Designing a minibinder against a bacterial DUF559 domain

How can a small helical protein hold on to a surface that is partly charged and partly oily? The site on this bacterial DUF559 domain-containing protein mixes arginines and lysines with hydrocarbon side chains and polar amides. A binder has to cover it while paying for the water it strips from each polar group. All structures and outcomes here are model predictions, and experiments might show something different.

The target sequence is MPSNNHYNKHLKHPAKRLRNEMTKAEASLWKYILSKRQVYGQQFRRQRPIDNYIVDFVCLPLKLIIEVDGITHTYEEVTENDKIRQLKLESLGFKVIRFTDEEVSTSISSVYRNIAYEVEVLMAKIQNE

The starting binder, 69 residues long, is MELTPKERARRNIRFYMKLYEVQMQYAIPEFINAVKDGDLEDAEEAFEDIIGATEYFARKVREEMEKLQ

Here is the predicted structure of the unmutated complex.
């Protein structure tokens, strides 16, 4: 029986604020790719607390996290924190894929194809379990 | 050796039902916990997820079941 899937209720209110304050890129990714089961029937959650982090998008059954990195991603300190965050999430069994704000804004078809591929691979793993 | 059409349909039914089962293992606790915590927006989203998964996979399974006739 699965647990609460690492839900941290201390992050509930910050997560709700972030869902109401999504960036333009995050909103585009949600609207055009992730919402309404557009990718092989899989449903994503937005700004969902997992452990000590709030992730941009997650498909819990596939343990797939999708993050959109903002402009400040290029600062070295921010990059090191991103690495620590990713290793932590991966240790919990999640696969993390990242896109830049620019990729989402200018190359949405390529982003869709990458996400669809990852979803298909992960669905196939469930079939073989 | 290639699967016959009926064998493929049976395999696909098992696949869709497995995916549905896994999705319910996550969506049902999400709904129950949100209700318990009084998080109405989260509860509504989780309930819509349960309904949406059921509708999606029921449709996929029915399409495959028709191939068994």
């Amino acid at each position: 029986m699965p647990s609460n899937n690492h839900y941290n209720k201390h992050l509930k209110h910050p997560a709700k604020r972030l869902r109401n304050e999504m960036t333009k890129a995050e909103a585009s990714l949600w609207k055009y790719i992730l919402s309404k089961r557009q990718v092989y029937g899989q449903q994503f959650r937005r700004q969902r607390p997992i452990d000590n982090y709030i992730v941009d998008f997650v498909c819990l059954p596939l343990k797939l996290i999708i993050e959109v990195d903002g402009i400040t991603h290029t600062y070295e300190e921010v990059t090191e924190n991103d690495k620590i965050r990713q290793l932590k999430l991966e240790s919990l069994g999640f696969k993390v894929i990242r896109f830049t704000d620019e990729e989402v804004s200018t190359s949405i078809s390529s982003v869709y194809r990458n996400i669809a591929y990852e979803v298909e691979v992960l669905m196939a793993k469930i079939q073989n379990e | 050796m290639e699967l016959t059409p009926k064998e493929r349909a049976r395999r696909n039914i098992r696949f869709y039902m497995k995916l549905y089962e896994v999705q319910m293992q996550y969506a049902i606790p999400e709904f129950i916990n949100a209700v318990k915590d009084g998080d109405l927006e989260d509860a509504e989203e989780a309930f819509e997820d349960i309904i949406g998964a059921t509708e999606y996979f029921a449709r996929k399974v029915r399409e495959e079941m028709e191939k068994l006739q």

The binder's first helix runs past the target's Ile126, Pro61 and Leu60, and its second lies along Arg37, Gly41 and Arg45. Mutations always refer to the binder. Each variant is built on and compared with the current lead, initially the starting design.

The first variant combines R11K, Q23E and D49L. Arg11 only grazes the target's Gln127, Gln23 hydrogen-bonds to its Arg37 and Gln42, and Asp49 forms salt bridges with its Arg37 and Arg45. Does predicted binding drop? No, it climbs, and this variant becomes the lead. Lys11 packs against Gln127, Glu23 takes over the pairing with Arg37, and Leu49 rests on Gln43 and Arg45. Elsewhere, the binder's Asp42 gains salt bridges to the target's Lys12 and Lys16, while its Glu45 loses one to Arg45. Leucine may suit the hydrocarbon stems of those long side chains, but no single mutation can be credited.

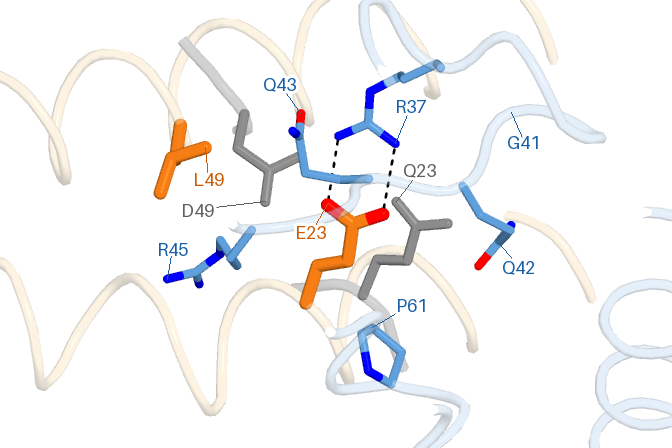
Q23E and D49L near the target's Arg37, Gln43, Arg45 and Pro61, with old side chains gray, new ones orange and target residues blue. Only one of the repeated predictions is pictured each time, with dashes for its possible hydrogen bonds; some don't hold up in repeat predictions, and the text doesn't count them.

E23D shortens the glutamate that pairs with the target's Arg37 and leans on its Pro61. Is this variant predicted to bind more strongly than the current lead? No, far more weakly. Asp23 keeps the salt bridge but loses Pro61, and the binder's Leu19 slips off the target's Ile126. Charge alone seems insufficient: glutamate's extra methylene probably lets it serve both partners.

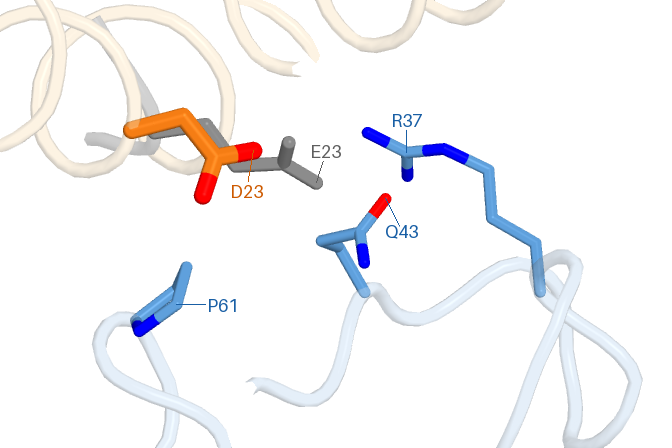
E23D beside the target's Arg37 and Pro61.

V22S puts a small polar side chain in place of a valine that packs on the target's Pro61. Should it be considered a downgrade? No, it is a predicted upgrade and is carried forward. Ser22 touches the same proline, so the contacts do not explain the gain. Perhaps the smaller residue lets the helix settle more comfortably.

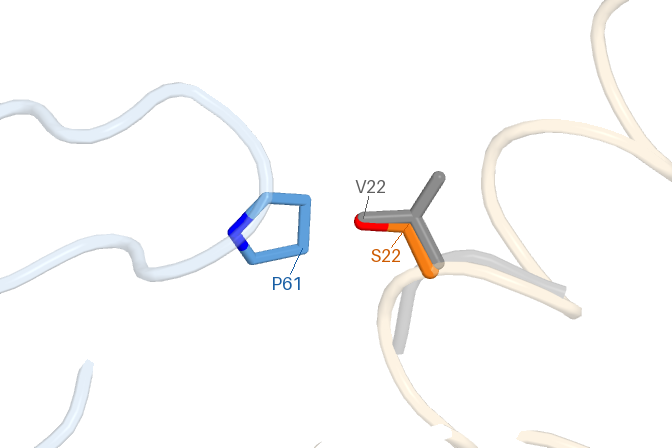
V22S against the target's Pro61.

Y26L, Y56M and F57Q together remove aromatic rings. Tyr26 packs on the target's Leu60 and Pro61 and hydrogen-bonds to the Leu60 backbone, Tyr56 covers its Arg37 and Gly41, and Phe57 brushes Arg37. Is the set expected to enhance affinity, reduce it or leave it alone? It is predicted to reduce it greatly. Leu26 reaches Asn4, Asn5 and Leu60 but loses the hydrogen bond and Pro61, Met56 keeps only Gly41, and Gln57 makes no lasting contact. The broad tyrosine rings may be hard to replace, though their separate contributions are unknown.

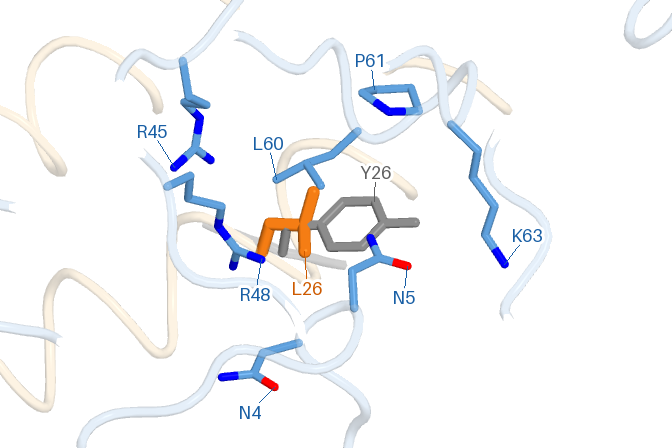
Y26L among the target's Asn4, Asn5, Leu60 and Pro61.

F15L comes paired with E21K. Phe15 lies on the target's Met123, Ile126 and Gln127, while Glu21 has no steady partner. Would this variant outcompete the current lead? Yes, in the model it plausibly would, and it takes over as lead. Leu15 keeps Ile126 and Gln127, and Lys21 also stays clear of the target. Nearby, the binder's Lys11 gains hydrogen bonds with Gln127 and Asn128, and its Lys18 gains one to the Glu129 backbone. A slimmer residue at 15 may let the target's tail approach, although an indirect effect of Lys21 is possible too.

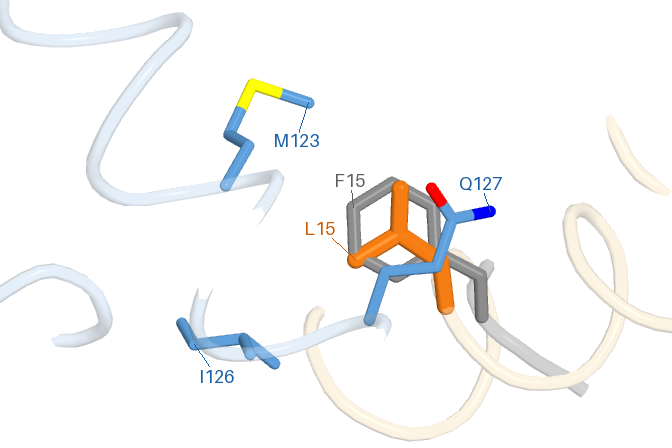
F15L beside the target's Met123, Ile126 and Gln127.

E23Q neutralizes the partner of the target's Arg37, and A53T enlarges an alanine at the edge of that same arginine. Does modelled binding fall? Yes, steeply. Gln23 retains Pro61 but cannot form the salt bridge, and a new hydrogen bond from Thr53 to Arg37 does not rescue the variant. The lost charge is a likely cause, though crowding by threonine could contribute.

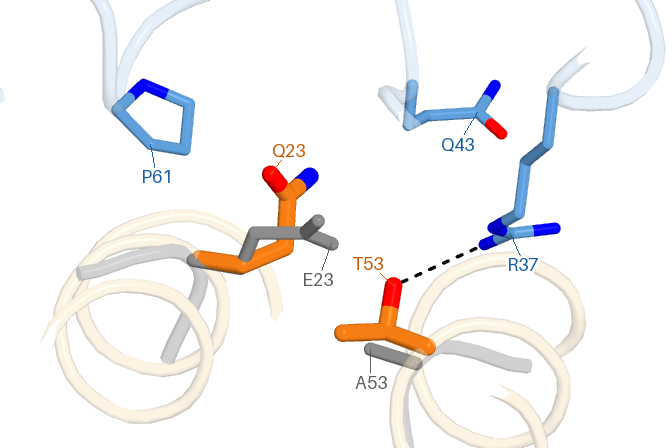
E23Q and A53T around the target's Arg37, Gln43 and Pro61.

E30S removes a carboxylate that bridges the target's Arg45 and Arg48. Is the result a stronger binder? No, it is predicted to be much weaker. Ser30 hydrogen-bonds to the target's Asn4 instead. A short, neutral side chain cannot balance the arginines, and since this is the only mutation, the salt bridges look central to the interface.

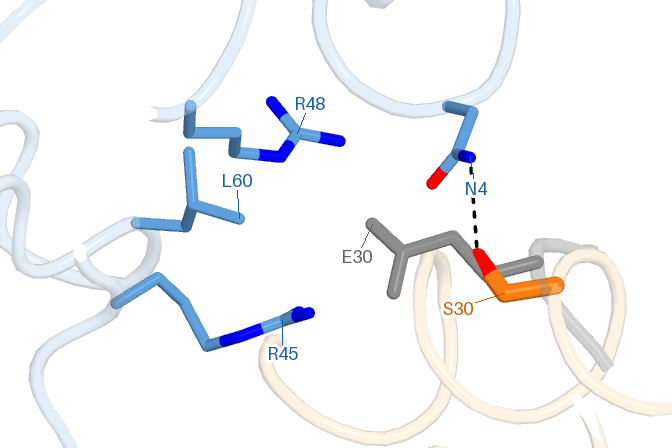
E30S near the target's Asn4, Arg45 and Arg48.

Next come K18L, Y26V and L49F. Lys18 packs on the target's Ile126 and hydrogen-bonds to the backbone of Ile126 and Glu129, Tyr26 touches its Asn5 and Leu60, and Leu49 sits on its Gln43 and Arg45. Is this a step down from the current lead? Yes, the model predicts a large one. Leu18 keeps the packing without the hydrogen bonds, Val26 trades Asn5 for Pro61, and Phe49 has the same neighbors as leucine. Lost polar contacts and a smaller residue at 26 are both plausible causes.

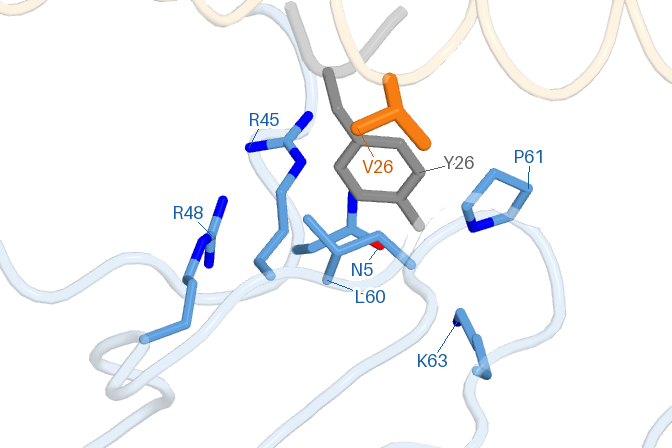
Y26V near the target's Asn5, Leu60 and Pro61.

N33A trims an asparagine that has no persistent contact with the target. Does it enhance affinity, reduce it or neither? It is predicted to be neutral, so the lead stays. Ala33 makes no steady contact either, which suggests the position adds little to the interface.

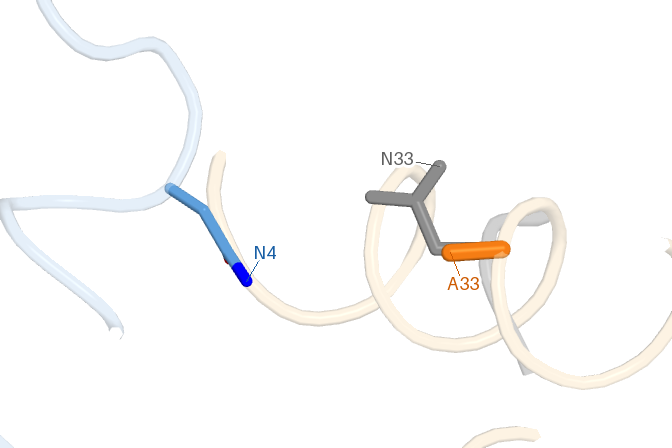
N33A with the target's Asn4.

P29I replaces a proline in the first helix that likewise has no regular partner. Would this variant win a competition with the current lead? Plausibly not; their predicted binding is evenly matched, and Pro29 remains. Ile29 packs on the target's Asn4, as Tyr26 now does. Contacts so near the end of a chain, which is often mobile, may be worth little.

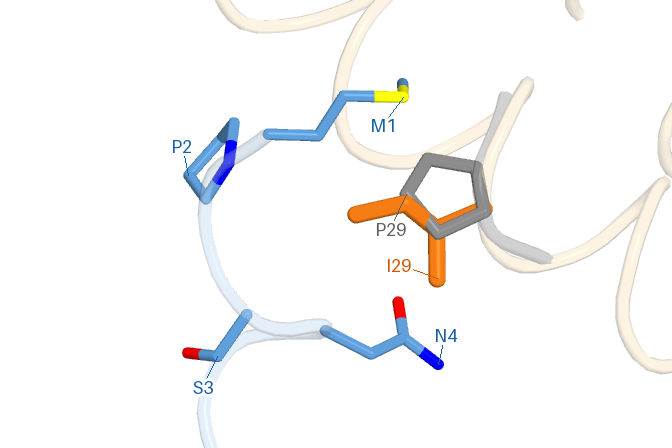
P29I beside the target's Met1, Pro2, Ser3 and Asn4.

L19E and L49T make two leucines polar. Leu19 lightly touches the target's Gln42, Pro61, Leu62, Met123 and Ile126, and Leu49 packs on its Gln43 and Arg45. Does computed binding decline? Yes, sharply. Glu19 only skims Gln42, Met123 and Gln127, Thr49 scarcely reaches Arg45, and the binder's Lys11 loses its hold on the target's tail. An unpaired charge in oily surroundings is probably costly, as may be the thinner packing at 49.

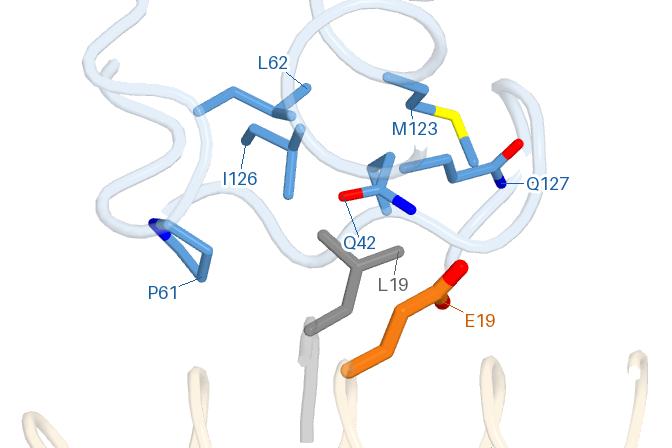
L19E among the target's Gln42, Leu62, Met123 and Ile126.

F57M exchanges a ring that brushes the target's Arg37 for a flexible chain. Is predicted binding stronger? No, it is equivalent, and the lead is unchanged. Met57 touches Arg37 just as lightly, so an aromatic ring seems unnecessary here.

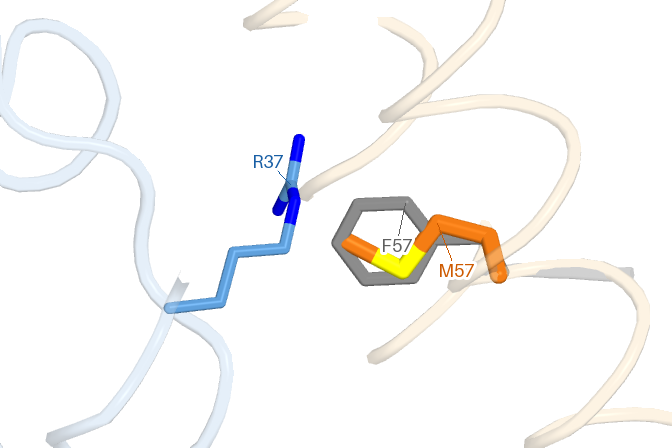
F57M near the target's Arg37.

Another variant joins K11L, L15I and E23Y. Lys11 hydrogen-bonds with the target's Gln127 and Asn128, Leu15 packs on its Ile126 and Gln127, and Glu23 holds its Arg37 and Pro61. Should this count as a downgrade? Yes, a severe one by prediction. The model finds no reliable binding arrangement, so new contacts cannot be read. Losing the charge at 23 fits the E23Q variant's result, but any of these mutations could contribute.

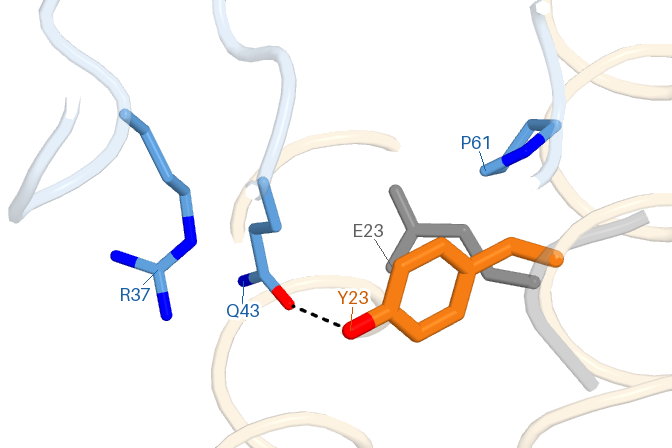
E23Y with the target's Arg37, Gln43 and Pro61.

F57Y adds a hydroxyl to the ring on the fringe of the target's Arg37. Is that enhancing, reducing or neutral for affinity? The prediction is neutral, and Phe57 stays. Tyr57 hydrogen-bonds to the target's Gln42, while the binder's Lys18 loses its bond to the Glu129 backbone. The two may cancel, or an exposed hydrogen bond may gain little over one with water.

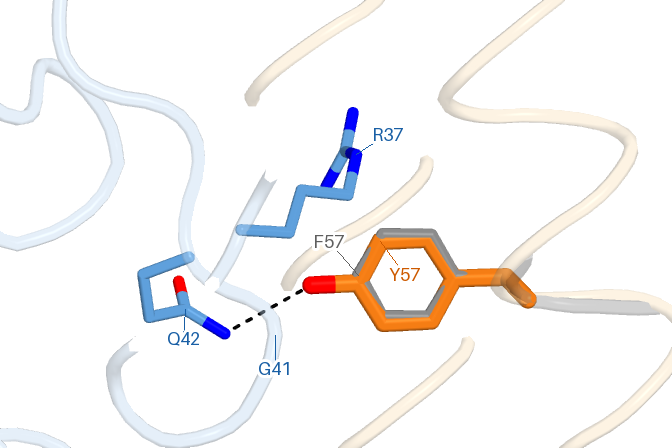
F57Y near the target's Arg37, Gly41 and Gln42.

L15Q puts an amide where leucine packs on the target's Ile126 and Gln127. Would it outcompete the current lead? No, in the model it would plausibly lose. Gln15 keeps Gln127 and hydrogen-bonds to the Met123 backbone, but gives up Ile126. Nonpolar contact with that isoleucine appears to be worth more than the added bond.

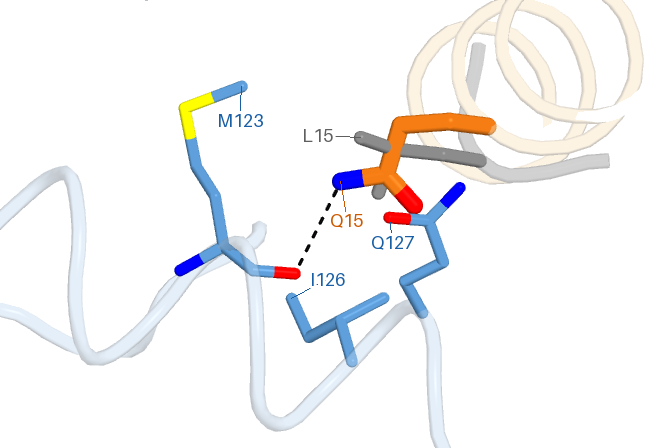
L15Q beside the target's Met123, Ile126 and Gln127.

A53W installs the largest side chain where alanine just reaches the target's Arg37. Does predicted binding drop? Yes, drastically, and no dependable complex emerges. There is probably too little room for an indole, which would also fit the poor result of the variant carrying A53T.

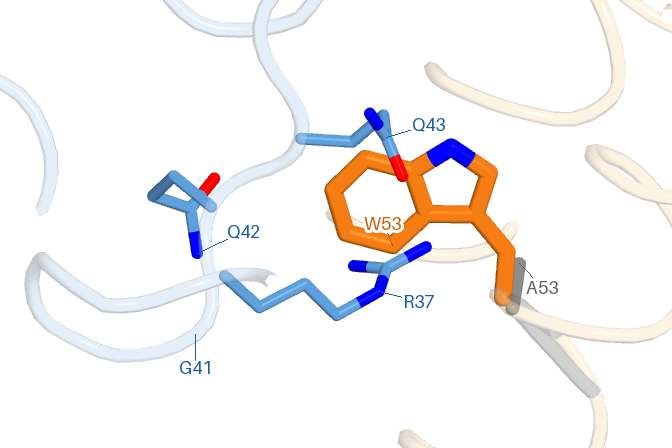
A53W laid onto the current lead's pose, near the target's Arg37, Gly41, Gln42 and Gln43.

L19S, A27R and D42N are tested together. Leu19 loosely contacts the target's patch around Leu62 and Met123, Ala27 grazes its Arg45, and Asp42 pairs with its Lys16. Is this a tighter binder? No, it is predicted to be far weaker, and the model cannot place it with confidence. The set removes hydrocarbon, puts a positive charge near an arginine and gives up an ion pair; any of these could be responsible.

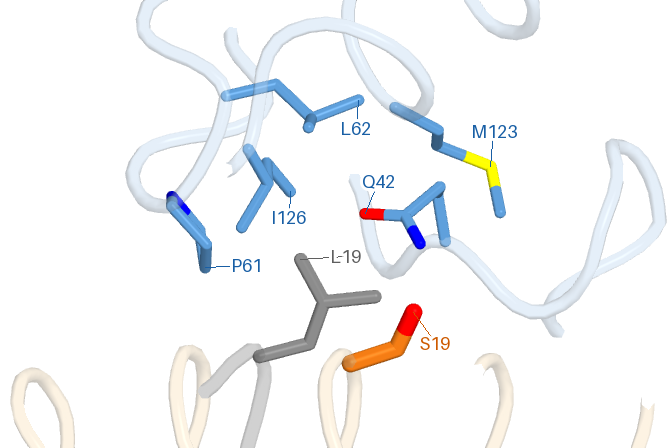
L19S among the target's Pro61, Leu62, Met123 and Ile126.

K18N shortens the lysine that lies along the target's Ile126 and bonds to the backbone of Ile126 and Glu129. Is it a downgrade from the current lead? Yes, predicted binding is weaker. Asn18 has no stable contact with the target. Lysine seems to offer both reach and a hydrogen-bonding tip, whereas asparagine lacks the reach and the leucine tried earlier lacks the tip.

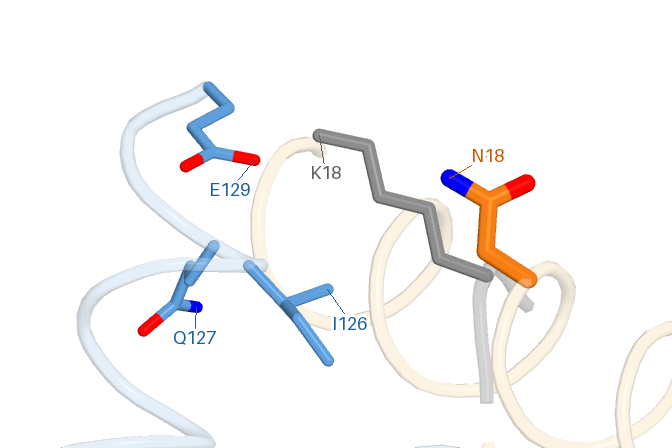
K18N near the target's Ile126, Gln127 and Glu129.

Now take K11V, S22N and Y56W. Lys11 engages the target's Gln127 and Asn128, Ser22 touches its Pro61, and Tyr56 lies on its Arg37 and Gly41. Do they raise affinity, lower it or leave it level? They are predicted to lower it. Val11 still packs on Gln127 but loses its hydrogen bonds, Asn22 adds one to the Pro61 backbone, and Trp56 keeps tyrosine's partners. The loss at 11 is the most visible suspect, although extra bulk at 22 or 56 may also matter.

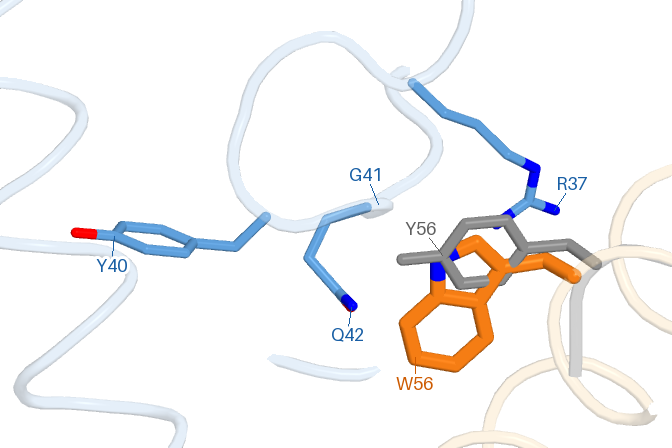
Y56W beside the target's Arg37, Tyr40, Gly41 and Gln42.

The best design overall carries R11K, F15L, E21K, V22S, Q23E and D49L. It is predicted to bind far better than the starting design, through a confidently modelled interface.

Its sequence is MELTPKERARKNIRLYMKLYKSEMQYAIPEFINAVKDGDLEDAEEAFELIIGATEYFARKVREEMEKLQ

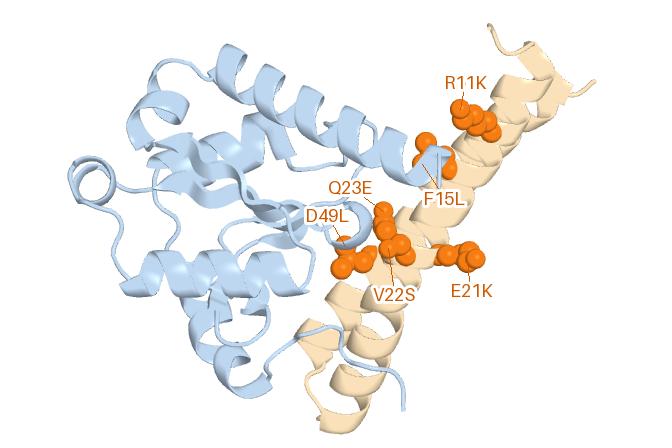
The final complex, with the target pale blue, the binder pale orange and side chains that differ from the start as orange spheres.

What does this target want from a binder? The predictions favor well-placed acids above all: Glu30 for the target's Arg45 and Arg48, and Glu23, with its full length, for Arg37 and Pro61. The binder's Asp39 and Asp42 also pair with the target's Lys12 and Lys16, though neither is tested alone. Along the target's tail, from Ile126 to Glu129, the predictions favor nonpolar leucine at binder position 15 and long, hydrogen-bonding lysine at 18. Serine is preferred to valine at 22, and alanine to tryptophan at 53. Evidence from combined mutations also supports keeping Lys11, Leu19, Leu49, Tyr26 and Tyr56 in the binder.

Binder positions 29, 33 and 57 tolerate the single changes tried, without predicted gain. The changes to avoid are shortening or neutralizing the key glutamates, crowding position 53, and giving up nonpolar packing for the sake of an extra hydrogen bond.